Designing a minibinder against a Polaribacter sorting domain protein

Target sequence: MKSIKTRVLVVVFMLGTLVNYANNTNLETNLDAKKIKVAFKDAKKGHQLIIKNSAGVILHTEEVEKKGDLVKIFDFSKLKNGNYTLELEKDFEIIIKSVKVNETEIIFDEASERKIFKPVVRNEANTLMISKIAFDKKPLQVTLFFNDEVILSETVVSETILNRVYKLDSEQKGEYKVIIRNNNRSYTNQFKI

Starting binder sequence: MKKKKKKKKEKEIEKKYKENPDKFDKKTWKKALKKGEYIIVKKNGKYVKKPANNFLTEEELLE

The target is a secretion system C-terminal sorting domain-containing protein from Polaribacter, or possibly one domain of it. The site consists mostly of strands, with some loops, and mixes hydrophobic residues such as F92, F117, F135 and V165 with charged ones such as E93, R122 and R164.

All structures and binding outcomes here are computed predictions, not measurements. The 63-residue binder starts without a reliable placement on the target. Each mutant is made from and compared with the parent sequence, meaning the best design so far, and all mutations are in the binder.

What happens with I13M and E14Y in helix 1, together with F24K in helix 2?

Prediction: Binding is weaker. Neither the parent sequence nor the mutant has a dependable placement, so contacts cannot explain the difference. The mutations are dropped.

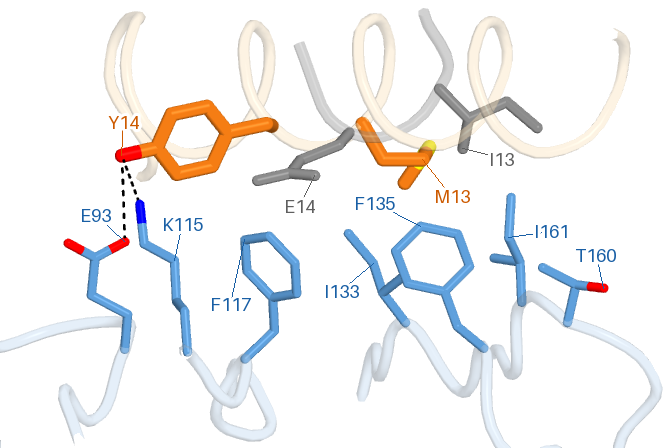
Binder mutations E14Y and I13M near target E93, F117, F135 and I161, with old side chains gray, new ones orange and target residues blue. These views use one predicted model apiece and draw its polar contacts as dashes; the text follows the consensus of the predictions, so the two can differ.

How does the binder fare with E14P in helix 1, A32Y in helix 2 and L56E in a loop?

Prediction: Affinity falls, and the parent sequence stays. Proline tends to disrupt helices and may do so here, but there is no trustworthy interface to inspect.

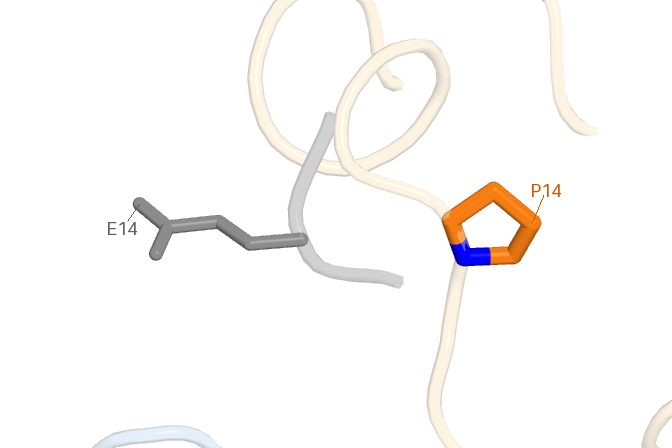
E14P, with the old binder laid onto the new pose and no target residue near enough to draw.

Do the loop mutations G36A and L56Q make a difference?

Prediction: Binding is essentially unchanged. Restricting a flexible glycine and making a leucine polar leave the binder's placement unresolved, and neither is kept.

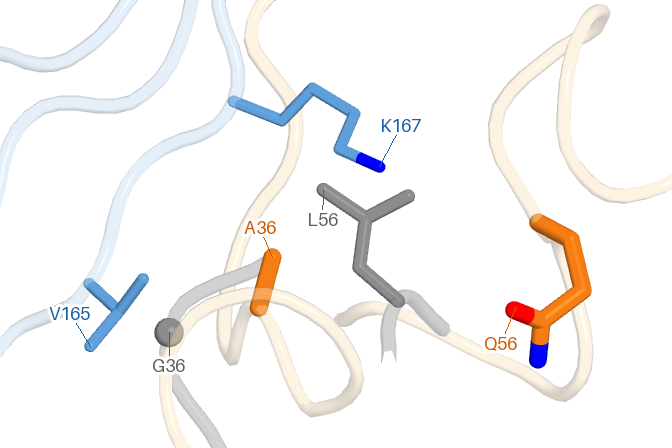
G36A and L56Q with target V165 and K167, the old binder laid onto the new pose.

What does K49H, in strand 2, do on its own?

Prediction: Binding is stronger, and K49H joins the parent sequence. The binder now has a defined placement, with H49 grazing target L152. A compact, mostly neutral ring may suit that leucine better than a charged lysine does, although so light a contact hardly explains the gain.

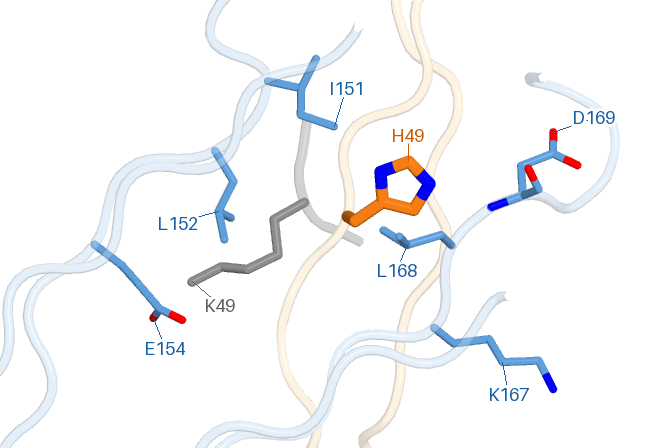
K49H near target I151, L152 and E154.

What follows from E14N in helix 1 and K26L in helix 2?

Prediction: Affinity falls sharply, and both are discarded. In the parent sequence, E14 lies against target F117, I133 and F135 and forms a salt bridge with target K115, despite the like charge of target E93 nearby. Binder K26 just reaches target E124. The mutant cannot be placed reliably. Asparagine may give up the charge pair without adding hydrophobic contact, but K26L could also be responsible.

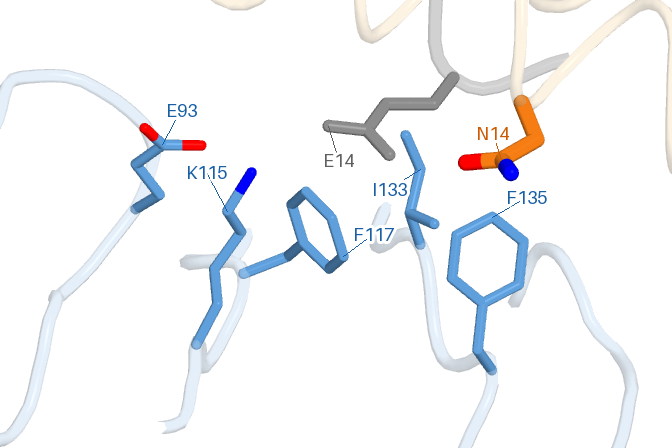
E14N among target E93, K115, F117, I133 and F135.

How do D22Y in helix 2 and Y47V in strand 2 affect binding?

Prediction: The pair is predicted to impair binding and is not kept. Binder D22 forms a salt bridge with target R122 while lying near target E124, and binder Y47 brushes target I151. After mutation, the placement is uncertain. Either the bulkier residue at 22 or the smaller one at 47 could be the cause.

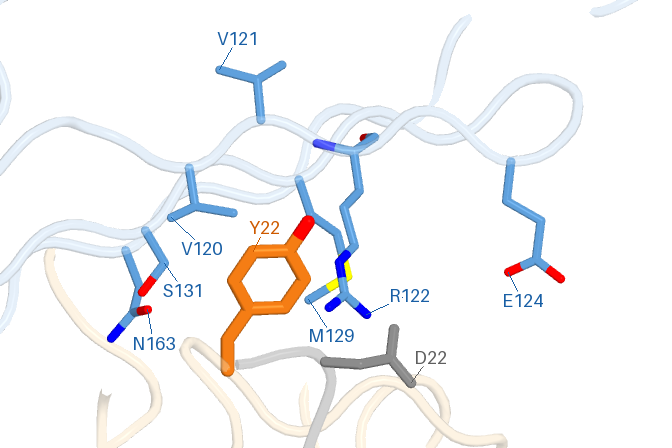
D22Y near target V120, R122 and E124.

What is the effect of E14L in helix 1, W29F in helix 2 and Y38D in strand 1?

Prediction: Affinity rises, and all three are carried forward. Binder L14 rests on target F117 and F135, giving up the salt bridge to target K115 but also the repulsion from target E93. Leucine plausibly suits these aromatic neighbours better than glutamate or asparagine. Binder W29 contacts target V165 and K167, whereas the smaller F29 meets target T127, M129 and V165.

Binder Y38 only skims target K167. Its replacement, D38, makes backbone hydrogen bonds with target V165 and K167, touches target Y166 and forms a salt bridge with target R164, though target E154 brings a like charge close. The salt bridge may help align the two strands.

The binder also shifts: its D25, E37 and I40 gain contacts with target V120, K167 and L152, respectively. Its Y17 loses a hydrogen bond to target S131, and its K18 leaves target F92 and E93. No single mutation can take the credit.

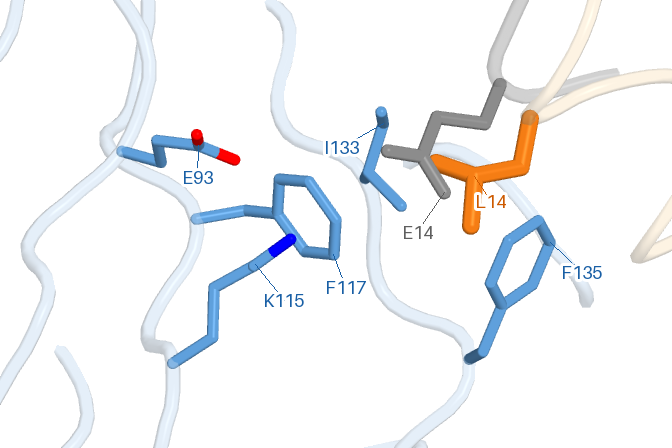
E14L among target E93, K115, F117, I133 and F135.

What if the binder takes F29Y in helix 2 and L61Q in helix 3?

Prediction: Binding is much weaker, so the parent sequence stands. Binder F29 sits against target T127, M129 and V165, and binder L61 against target I161. Both mutations put polar groups into largely nonpolar contacts, which may explain why the mutant has no clear placement.

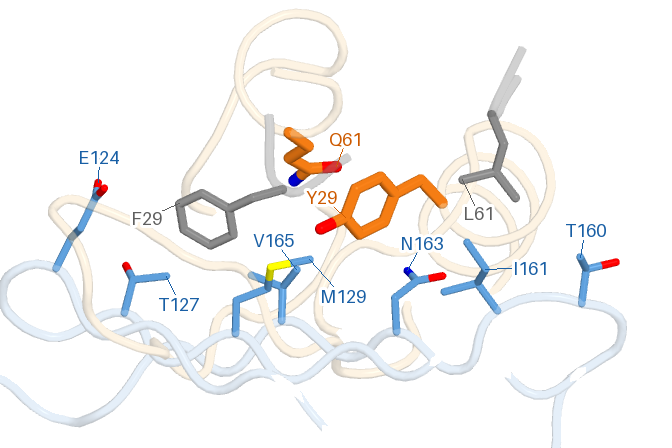
F29Y and L61Q laid onto the earlier pose, near target T127, M129, I161 and V165.

How does I13Q in helix 1 perform alongside E58N in helix 3?

Prediction: Binding is greatly reduced, and neither is retained. Binder I13 leans on target F135, while binder E58 touches and hydrogen-bonds to target T160. The mutant's placement is unreliable. Glutamine may be too polar for the aromatic ring, or asparagine too short for the hydrogen bond.

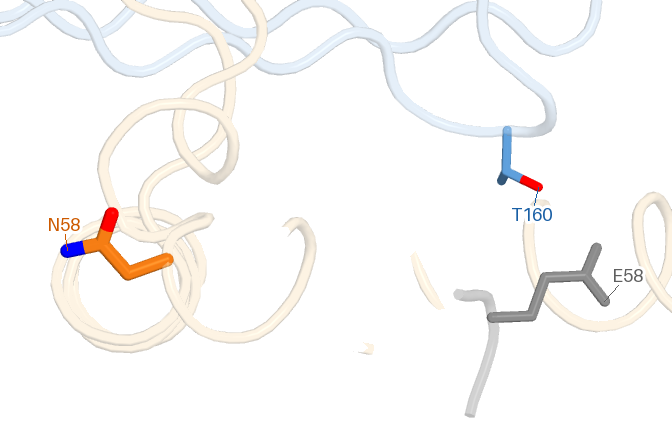
E58N laid onto the earlier pose, beside target T160.

What comes of I13V and K18R in helix 1 with D22L in helix 2?

Prediction: Affinity falls steeply, and the mutant is set aside. In the parent sequence, I13 touches target F135, K18 lies near the like-charged target K115, and D22 holds target R122 by a salt bridge and a backbone hydrogen bond. No dependable interface remains. Valine shortens a hydrophobic side chain, arginine keeps the positive charge and leucine cannot form a salt bridge, but their effects cannot be separated.

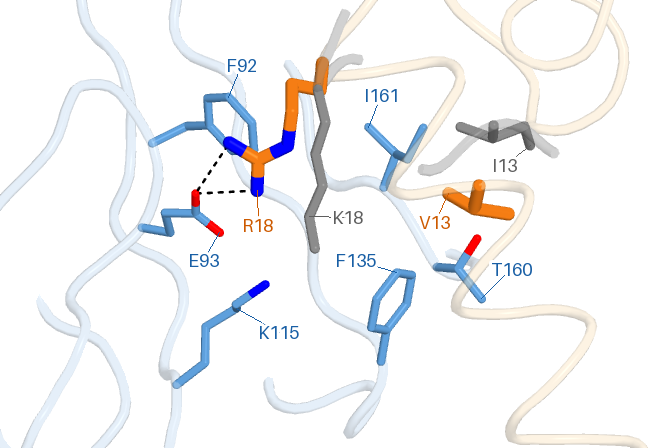
I13V and K18R near target F92, E93, K115 and F135.

What happens when Y17A in helix 1 accompanies D25F in helix 2?

Prediction: The pair is predicted to improve binding and enters the parent sequence. Binder Y17 contacts target F92 and I133, while A17 keeps only the former. Binder D25 touches target V120, with a salt bridge to target R122 and a hydrogen bond to target S131. F25 instead nestles against target F92, V120, S131 and I133.

Binder K18 regains target F92, although binder D22 loses its salt bridge, F29 leaves target T127 and E37 leaves target V165. Hydrophobic burial seems to outweigh these losses, perhaps with alanine making room for the new ring, but neither mutation is tested alone.

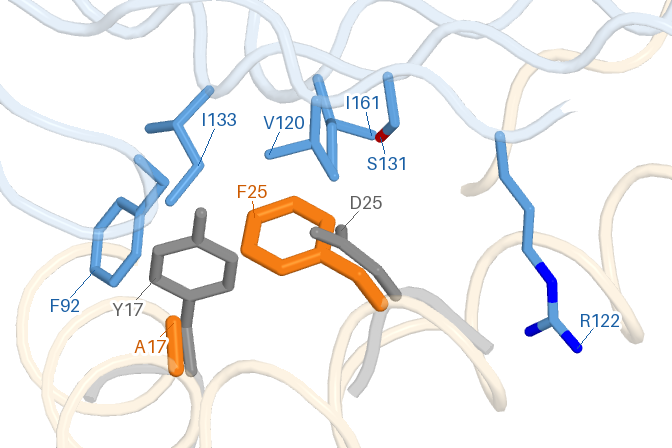
D25F and Y17A near target F92, V120, R122, S131 and I133.

How do E10K in helix 1 and the loop mutation E37P fare?

Prediction: Binding is improved, and both are kept. Binder position 10 touches target F135 with either charge. Binder P37 retains the contact with target K167 and adds target V165, and its rigid ring may steady the entry to strand 1. Binder D22 recovers its salt bridge with target R122, and binder K42 gains a backbone hydrogen bond to target D169. Either mutation could drive the gain.

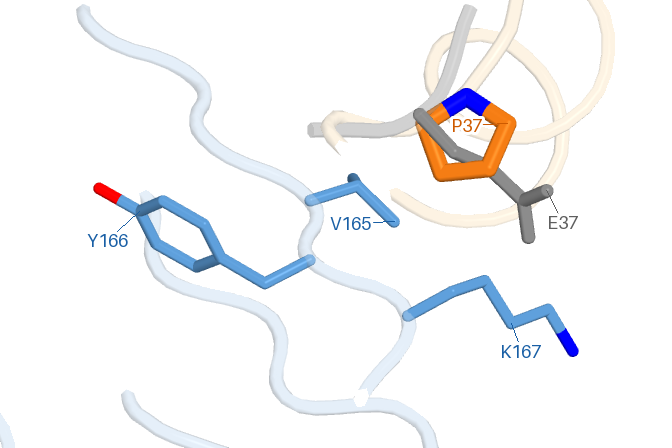
E37P beside target V165, Y166 and K167.

Does the loop mutation L56V matter?

Prediction: Binding is about the same, and the parent sequence stays. Leucine and valine both only graze target N163, which suggests a peripheral position. A new contact between binder P37 and target Y166 brings no evident benefit.

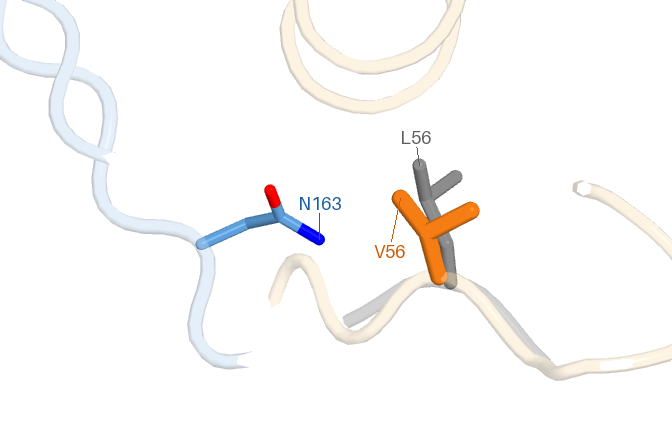
L56V beside target N163.

What about the nearby loop mutation N54M?

Prediction: Binding is weaker, so N54 remains. The asparagine hydrogen-bonds to target R164, whereas methionine makes only glancing contact with target N163 and R164. Binder L33 also loses target V165. A polar partner probably suits this arginine better.

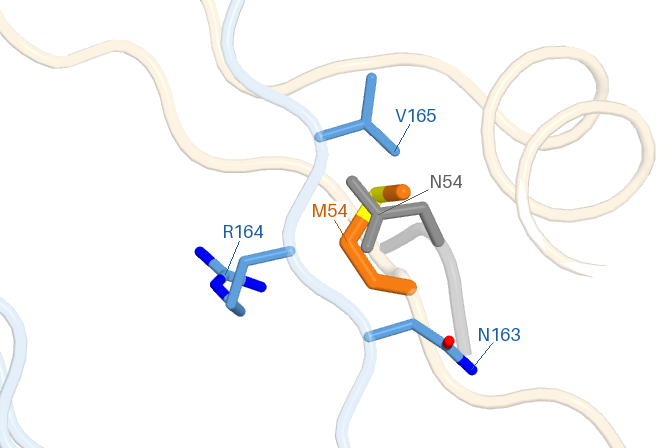
N54M near target N163, R164 and V165.

What results from K18R in helix 1 with V41Y in strand 1?

Prediction: Affinity is roughly unchanged, and neither is adopted. Binder R18 stays against target F92 and near target K115, adding a salt bridge with target E93. Binder Y41 has less contact with target D169 than valine does. Binder L14, Y47 and F55 gain target I133, E149 and N163, respectively, but binder D22 loses its salt bridge and K42 its backbone hydrogen bond. Gains and losses may cancel. Since R18 is tolerated here, I13V or D22L is the likelier cause of the earlier drop, though the parent sequence has since changed.

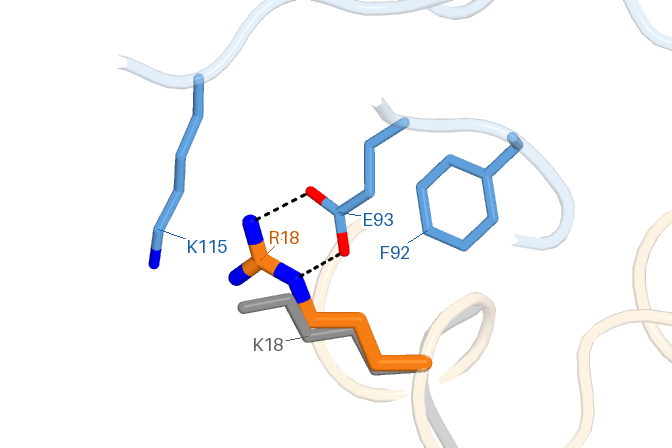
K18R near target F92, E93 and K115.

The best design carries E10K, E14L, Y17A, D25F, W29F, E37P, Y38D and K49H. Its predicted binding is far stronger than that of the starting binder, and its interface is modelled with confidence.

Final sequence: MKKKKKKKKKKEILKKAKENPDKFFKKTFKKALKKGPDIIVKKNGKYVHKPANNFLTEEELLE

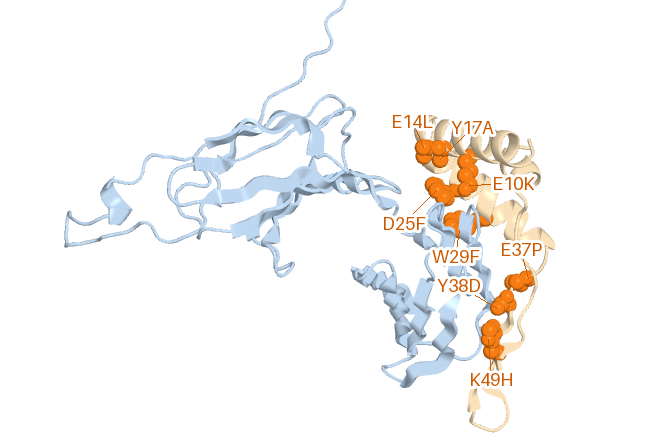
The final complex, with the target pale blue, the binder pale orange and side chains that differ from the start as orange spheres.

Against this target, the predictions favor a hydrophobic helical face beside a paired strand. Binder L14 covers target F92 and F117. Binder F25, accompanied by a small residue at 17, covers target F92 and V120, and binder F29 reaches target V120, M129 and I130. Following P37, the backbones of binder D38 and I40 pair with target V165, K167 and D169, while binder I40 and H49 rest on target L152.

Around this core, the predictions favor keeping acidic binder residues at 22 and 38 for target R122 and R164, hydrogen-bonding side chains at 54 and 58, and hydrophobic ones at 13 and 61. They argue against methionine at 54. They also disfavor polar replacements at 13, 29 and 61, asparagine or proline at 14, and bulky uncharged residues at 22, although that evidence comes only from mutants carrying several changes.